The target is a GntR family transcriptional regulator from Coriobacteriia.

Target sequence: MNTPSPQQFSFTIDETSDLALWIQIRNRYIYLISSGYYKAGDVLPTVRALAATLSINYNTVNKAYLALKSEGWVSTTPGRGTIVLDVSHAGIHDSSEVEQSMRECIACCRNAGMSLDDILVRFKHVITDMKMHASSCDSNTSSSSAE

Starting binder: GLSREDKRFLLRFGDSLLARFPRSGSARRAEREIRRAARRPRLLARAAEVLLRALRREMRRAPPSSSQARLLRMAYEDVSYIASQ

Structure prediction before any mutation:
Amino acid sequence: MNTPSPQQFSFTIDETSDLALWIQIRNRYIYLISSGYYKAGDVLPTVRALAATLSINYNTVNKAYLALKSEGWVSTTPGRGTIVLDVSHAGIHDSSEVEQSMRECIACCRNAGMSLDDILVRFKHVITDMKMHASSCDSNTSSSSAE
Amino acid sequence: GLSREDKRFLLRFGDSLLARFPRSGSARRAEREIRRAARRPRLLARAAEVLLRALRREMRRAPPSSSQARLLRMAYEDVSYIASQ
């Protein structure tokens, strides 16, 4: 029996998070795979089963599973479900593409005459504004939010 | 007592997550305690405690707000819950 309990999934939700629910599900499964709770060849709960267990929208869980697939954590096989891949991550890492984009943005701000401290303050204000609008602008849940 | 799923999680943890981080003395000690506990389940509480120390050390080393820090925090919370049973 390689099917872990759904209860363990639910108690890692970060109550202070501004992350969409599908991102939290994706992050939890990355952790479960990385920690060895799911190993290569294990089958994840079906999208329908997980959505039912957590009482959340099917499309939200489906979006998380699609992200796991596109990022190389799982594959789907007709008739066999969603299978964990052998992922040889020497350490958990952030995307270098995101880092480079951030560096480029900061460079533009510096060219406009902003100090690094000014940039930090400005980003804080921008992020705060985005958090105020997250429920209306979240592309991950814009059509059919959790429920 | 520890459920079958909790034992499986702890025993797999050393083979998966700890192996992906630098081999500190605390990480090697946690791995050894997990291996001993695989043969003697009464040692699982000690193994969990040693694992928590290793996770705490790695959390201090991880870049703030990184994916690595997030995963370590999730691991710490889960192992803490298991150890409290």

All structures and outcomes here are computer predictions, not laboratory measurements.

## Candidate 1

Binder Glu5 to Ala and Arg20 to Thr altered helix 1, where Glu5 grazed target Thr3, Pro4, Ser5 and Tyr37, and Arg20 hydrogen-bonded to the target's Ser34 backbone. The starting design, as incumbent, was predicted to remain the better binder. The variant could not be placed reliably, leaving the cause unresolved.

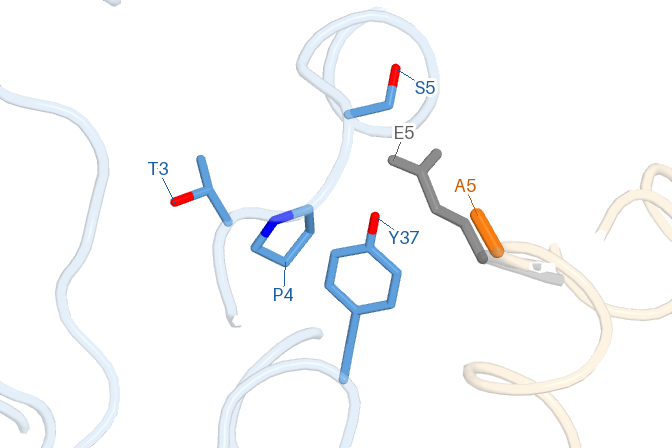
Glu5 to Ala overlaid on the earlier pose near target Pro4 and Tyr37, with the old side chain gray, the new orange and the target blue. Dashes in these pictures mark polar contacts in a single prediction; some don't hold up in repeat predictions, and the text doesn't count them.

## Candidate 2

Binder Leu71 to Phe and Met74 to Gly altered helix 4. Leu71 lay against target Tyr31 and Ile92, and Met74 against target Asn27, Arg28 and Tyr31. The predicted interaction suffered badly, and no dependable pose emerged. Glycine removes packing and destabilizes helices, making it the likelier culprit.

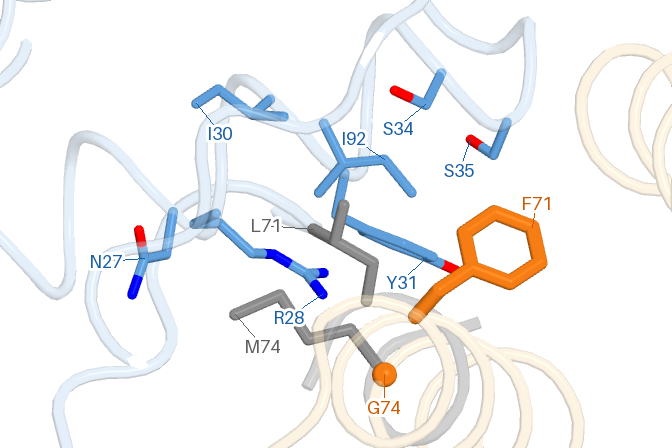
Leu71 to Phe and Met74 to Gly near target Asn27, Tyr31 and Ile92.

## Candidate 3

Binder Arg8 to Leu and Leu17 to Ile replaced residues that respectively brushed target Asn2, Pro4 and Tyr37 and rested on target Ser35. The modelled interaction lost much strength against the incumbent. The pose was uncertain, and the modest original contacts did not explain the drop.

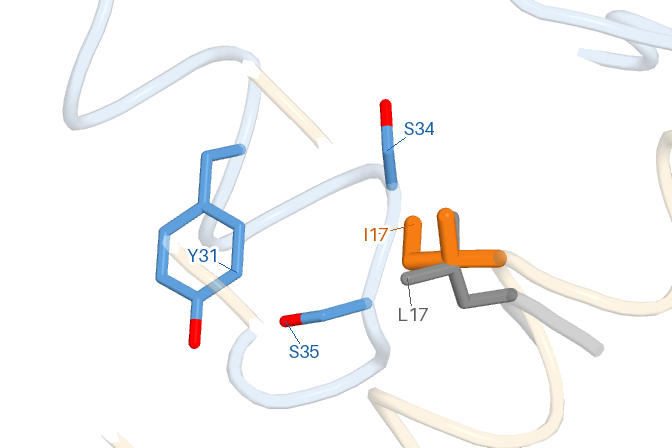
Leu17 to Ile overlaid on the earlier pose near target Ser35.

## Candidate 4

Binder Gln68 to Glu, Met74 to Ala and Asp78 to Thr came together. Gln68 skimmed target Ile92, Met74 covered target Asn27, Arg28 and Tyr31, and Asp78 salt-bridged to that arginine and hydrogen-bonded to that tyrosine. Affinity was estimated to be far below the incumbent's, with no reliable pose. Losing both methionine's reach and aspartate's charge plausibly undermined this patch.

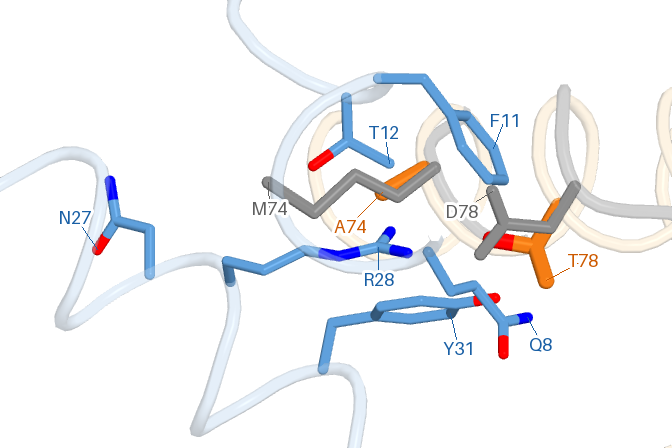
Asp78 to Thr and Met74 to Ala overlaid on the earlier pose near target Arg28 and Tyr31.

## Candidate 5

Binder Ser16 to Val and Phe21 to Leu changed light contacts, with target Ser34 to Gly36 and target Ile92 respectively. The pair was classed as affinity-reducing in the prediction. Val16 settled on target Ser35 and Gly36, but Leu21 made no lasting contact and binder Arg12 lost its salt bridge to target Asp42. A branched, nonpolar residue may fit poorly against this stretch of backbone.

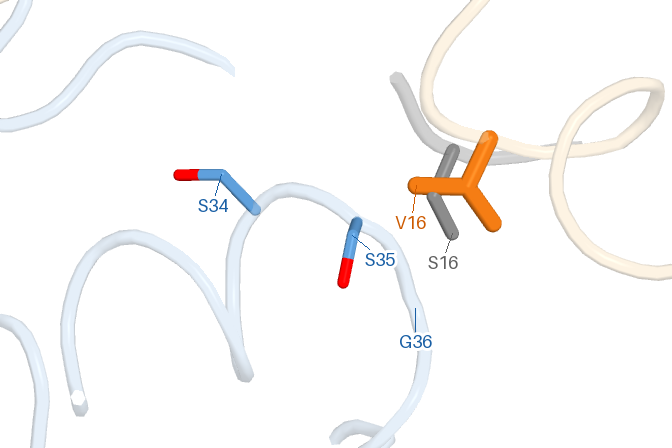
Ser16 to Val beside target Ser34, Ser35 and Gly36.

## Candidate 6

Binder Leu71 to Asn and Met74 to Glu replaced the hydrophobic pair flanking target Tyr31. The incumbent was expected to stay by far the better binder. No convincing pose formed, probably because burying polar groups against an aromatic ring costs them their water without compensation.

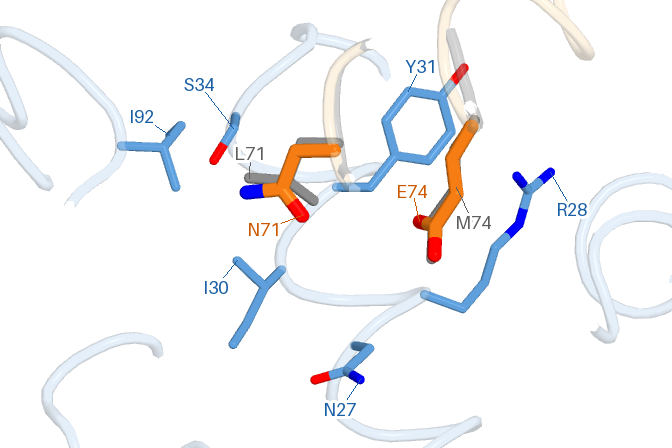
Leu71 to Asn and Met74 to Glu overlaid on the earlier pose near target Tyr31 and Ile92.

## Candidate 7

The binder substitutions were Ser3 to Asn, Arg8 to Lys and Leu71 to Phe. Ser3 had no regular partner, Arg8 grazed target Tyr37 and the N-terminus, and Leu71 touched target Tyr31 and Ile92. The predicted interaction benefited greatly, and this became the incumbent. Asn3 stayed free, Lys8 lay against target Tyr37, and Phe71 spread across target Tyr31, Ser34 and Ser35. The broader ring probably covered that helix better, though its contribution was not isolated.

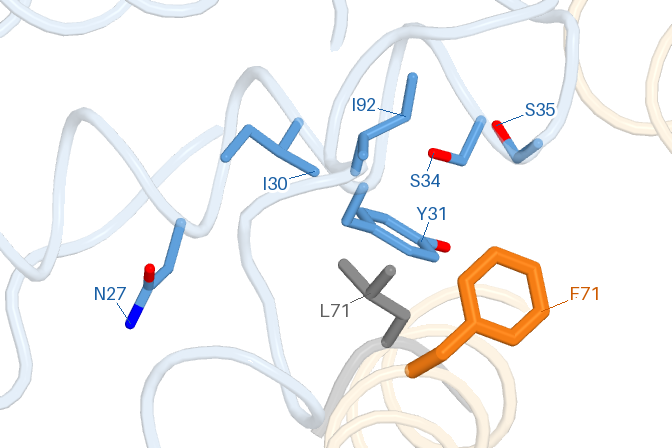
Leu71 to Phe near target Tyr31, Ser34, Ser35 and Ile92.

## Candidate 8

Binder Glu5 to Asp, Phe9 to Leu and Ala75 to Leu came next. Glu5 now touched target Gln7 and hydrogen-bonded to target Tyr37, Phe9 met target Phe9, Tyr31 and Tyr37, and Ala75 met target Tyr31. The modelled interaction lost strength. In a shifted pose, Asp5 disengaged, Leu9 kept only target Tyr37, and Leu75 stayed on target Tyr31. The replacements at 5 and 9 may have lacked reach.

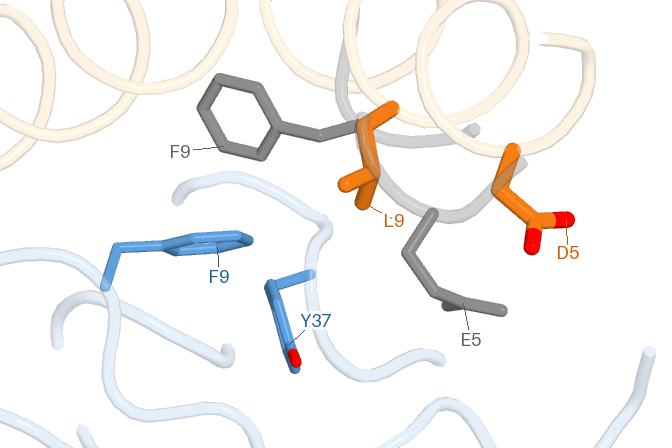
Phe9 to Leu and Glu5 to Asp near target Phe9 and Tyr37, with the old binder overlaid on the new pose.

## Candidate 9

Binder Glu5 to Ser and Ile82 to Ala shortened residues contacting target Gln7 and Tyr37, and target Phe9, respectively. Estimated affinity fell far below the incumbent's. Neither replacement held a contact, and binder Phe9 left target Tyr31. New contacts with target Ser10 and Ser35 apparently could not offset the loosened hold on the aromatics.

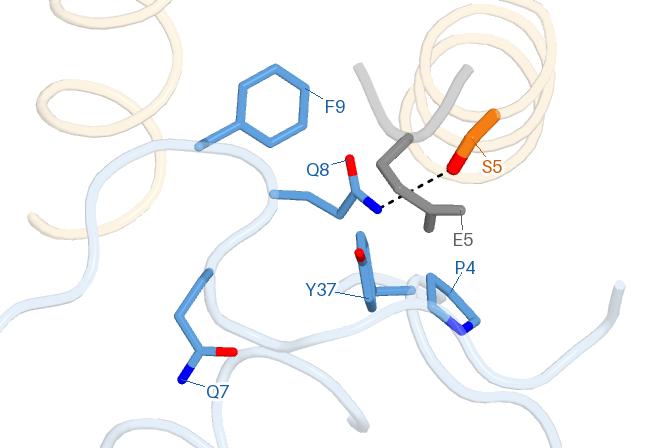
Glu5 to Ser near target Gln7, Phe9 and Tyr37.

## Candidate 10

Binder Glu5 to Phe and Phe9 to Asp changed the hydrogen-bond partner of target Tyr37 and the ring among target Phe9, Tyr31 and Tyr37. The computed classification was affinity-reducing. The pose moved, with Phe5 reaching target Ser10, Leu32 and Tyr37, and Asp9 retaining only that tyrosine. A carboxylate probably suited the aromatic cluster poorly.

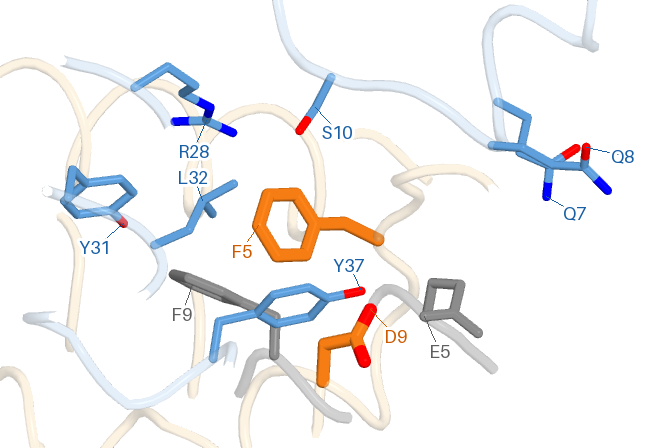
Glu5 to Phe and Phe9 to Asp near target Tyr31, Leu32 and Tyr37.

## Candidate 11

Binder Glu5 to Gln and Phe13 to Leu altered residues touching target Gln7 and Tyr37, and target Ser35, respectively. The incumbent was predicted to keep its lead. Gln5 only brushed target Pro4 and Gln8, Leu13 only skimmed target Ser35, and binder Lys8 and Arg12 stopped packing against target Tyr37. Glutamine has glutamate's length, so the charge may matter too.

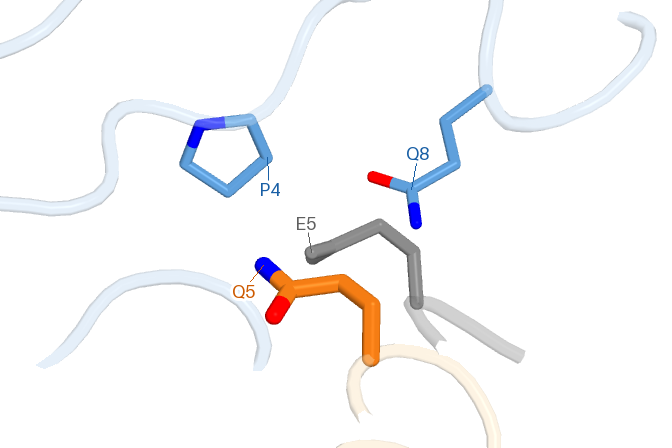
Glu5 to Gln near target Pro4 and Gln8, with the old binder overlaid on the new pose.

## Candidate 12

Binder Arg12 to Val and Met74 to Val were paired. Arg12 lay along target Gly36, Tyr37 and Lys39, bonding to the Tyr37 backbone and salt-bridging to target Asp42, while Met74 spanned target Asn27, Arg28 and Tyr31. The predicted interaction suffered severely, with no trustworthy pose. Valine favors helices poorly and probably could not fill methionine's space.

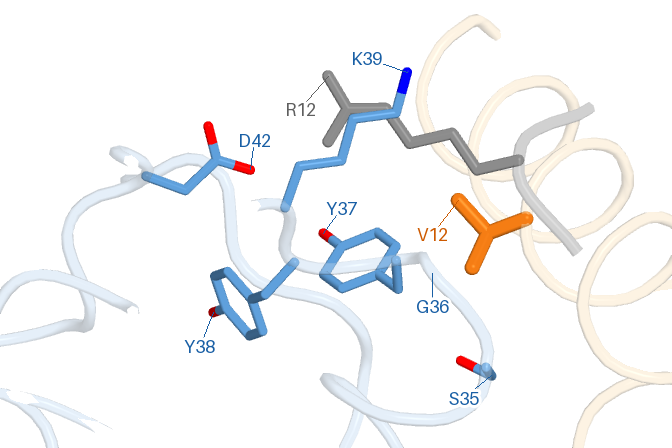
Arg12 to Val overlaid on the earlier pose near target Tyr37, Lys39 and Asp42.

## Candidate 13

Binder Arg20 to Val and Glu31 to Ala replaced a hydrogen-bond donor to the target's Ser34 backbone and a helix 2 residue without a regular partner. The modelled interaction gained strength, making this the incumbent. Ala31 remained uninvolved, while binder Val20 and Ala19 met target His89, and binder Gln68 formed a backbone hydrogen bond with target Ile92. A compact nonpolar residue may have let this target segment approach more closely.

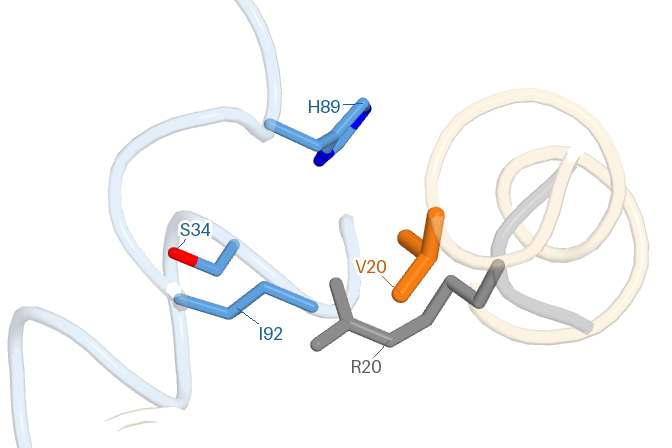
Arg20 to Val near target Ser34, His89 and Ile92.

## Candidate 14

Binder Met74 to Leu and Asp78 to Ile changed two partners of target Arg28 and Tyr31. Affinity was estimated to be much lower than the incumbent's, and the pose was unresolved. Isoleucine can supply neither aspartate's salt bridge nor its hydrogen bond, so hydrophobicity alone appeared insufficient here.

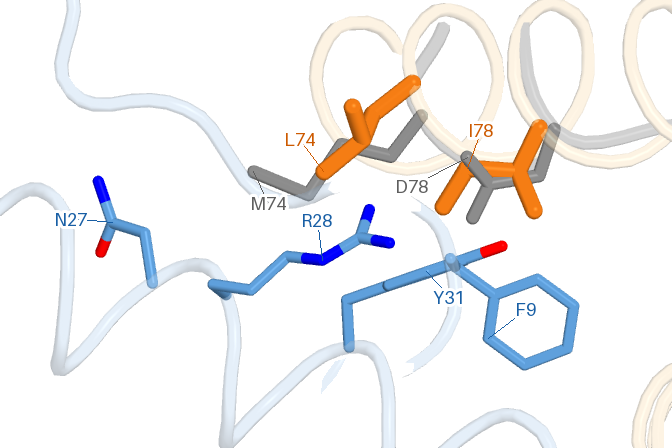
Asp78 to Ile and Met74 to Leu overlaid on the earlier pose near target Arg28 and Tyr31.

## Candidate 15

Binder Ala75 to Glu and Asp78 to Phe replaced two residues against target Tyr31, the latter also paired with target Arg28. The prediction classed them as strongly affinity-reducing and gave no credible pose. Glutamate may have crowded the tyrosine, while phenylalanine could not balance the arginine's charge.

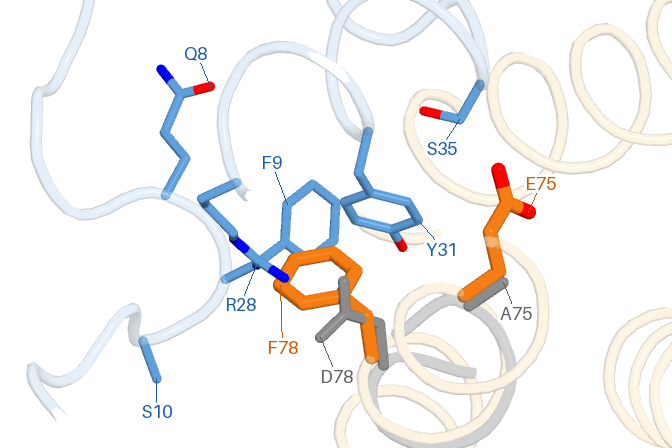
Asp78 to Phe and Ala75 to Glu overlaid on the earlier pose near target Arg28 and Tyr31.

## Candidate 16

Binder Ala19 to Arg and Phe71 to His altered residues resting on target His89, and on target Tyr31, Ser34, Ser35 and Ile92, respectively. The incumbent was expected to bind far better. Arg19 found no stable partner, His71 touched only target Ile30 and Tyr31, and binder Ser67 lost its hydrogen bonds to target Asp94. The more polar replacements seemingly released the target's 89–94 segment.

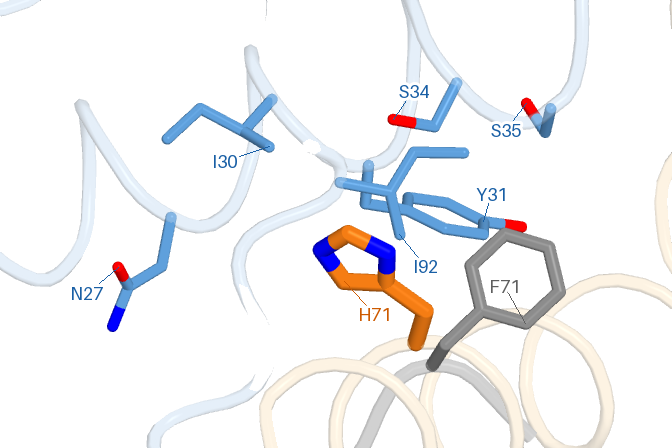
Phe71 to His near target Ile30, Tyr31 and Ile92.

## Candidate 17

Binder Ser16 to Gly and Arg70 to Leu were combined. Ser16 hydrogen-bonded to the target's Ser35 backbone, and Arg70 lay on target Asn27 near the like-charged Arg26. The predicted interaction suffered greatly. Leu70 kept target Asn27, but Gly16 only grazed the surface, and contacts with target His89, His93 and Asp94 were lost. Losing the hydroxyl and loosening helix 1 may have outweighed any relief of repulsion.

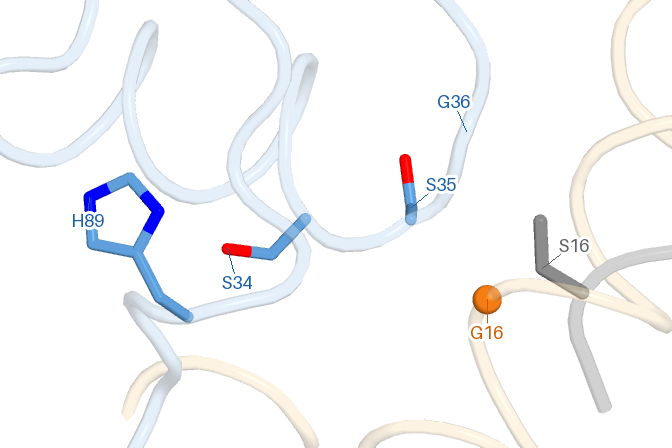
Ser16 to Gly near target Ser35, Gly36 and His89.

## Candidate 18

Binder Phe9 to Met and Arg12 to Ala changed the partner of target Phe9, Tyr31 and Tyr37, and the arginine bridging to target Asp42 beside target Lys39. The modelled interaction gained strength, and this became the incumbent. Met9 kept the aromatic contacts, Ala12 sat on target Gly36, binder Val20 reached target Ile92, and binder Asp78 bonded to the target's Ser10 backbone. The salt bridge was dispensable, perhaps because removing it also relieved repulsion from the lysine.

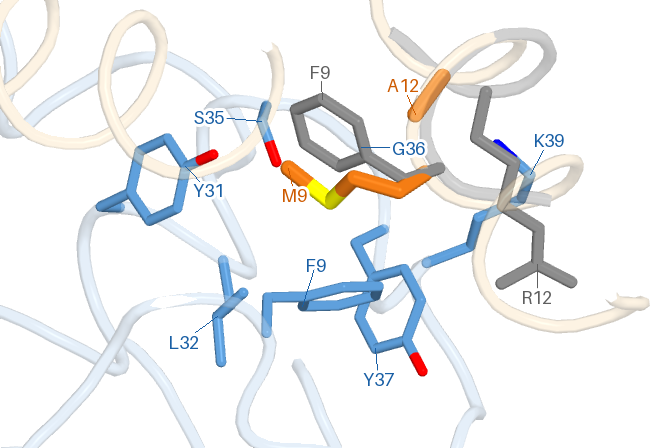
Arg12 to Ala and Phe9 to Met near target Phe9, Tyr31, Gly36 and Tyr37.

## Candidate 19

Binder Ser16 to Asp and Ile82 to Thr replaced the hydrogen-bond partner of the target's Ser35 backbone and a residue against target Phe9. Estimated affinity was far below the incumbent's, without a reliable pose. Aspartate cannot ordinarily donate a hydrogen bond and threonine offers less nonpolar surface, so either could have contributed.

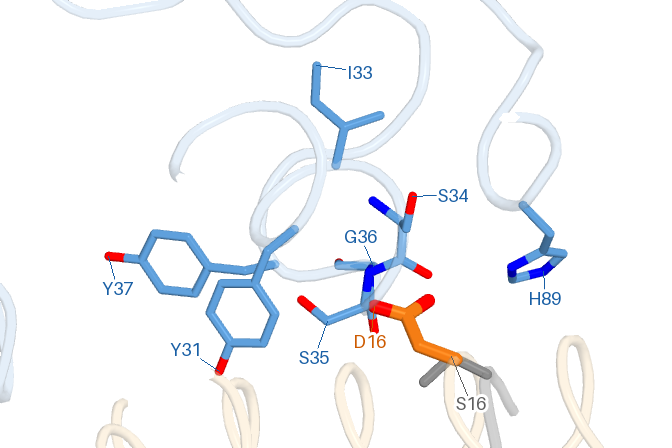
Ser16 to Asp overlaid on the earlier pose near target Ser34, Ser35 and Gly36.

## Final design and guidance

Candidate 18 was best overall, carrying the substitutions of candidates 7, 13 and 18. It had a confidently modelled interface and was predicted to bind far better than the start.

Final binder: GLNREDKKMLLAFGDSLLAVFPRSGSARRAAREIRRAARRPRLLARAAEVLLRALRREMRRAPPSSSQARFLRMAYEDVSYIASQ

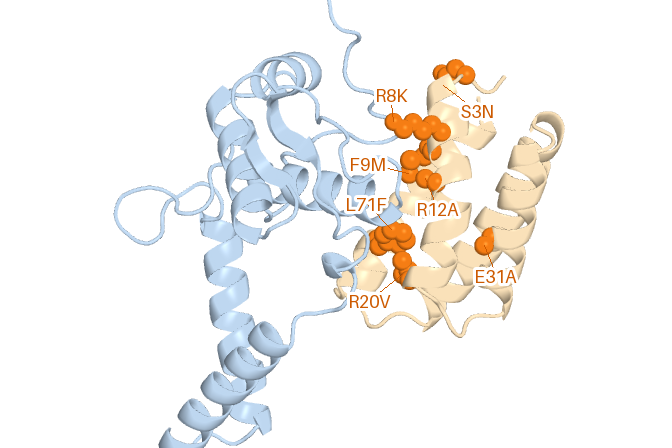
The final complex, with the target pale blue, the binder pale orange and side chains differing from the start as orange spheres.

The predictions favored surrounding target Tyr31 with nonpolar side chains from binder helix 4: aromatic Phe71, long Met74 and small Ala75. Binder Asp78 supplied the carboxylate for target Arg28, Tyr31 and Ser10, while binder Ile82 covered target Phe9.

On binder helix 1, they favored Glu5 and Lys8 at target Tyr37, flexible Met9 among the aromatics, small Ala12 over target Gly36, and Phe13 and the Ser16 hydroxyl at target Ser35. Binder Ala19, Val20, Ser67 and Gln68 held the target's 89–94 segment.

They disfavored replacing binder Glu5, Ser16, Met74 or Asp78, putting polar residues at binder positions 9, 71 or 82, and introducing glycine into the contact helices. Because substitutions always came in groups, these single-position preferences remain inferences.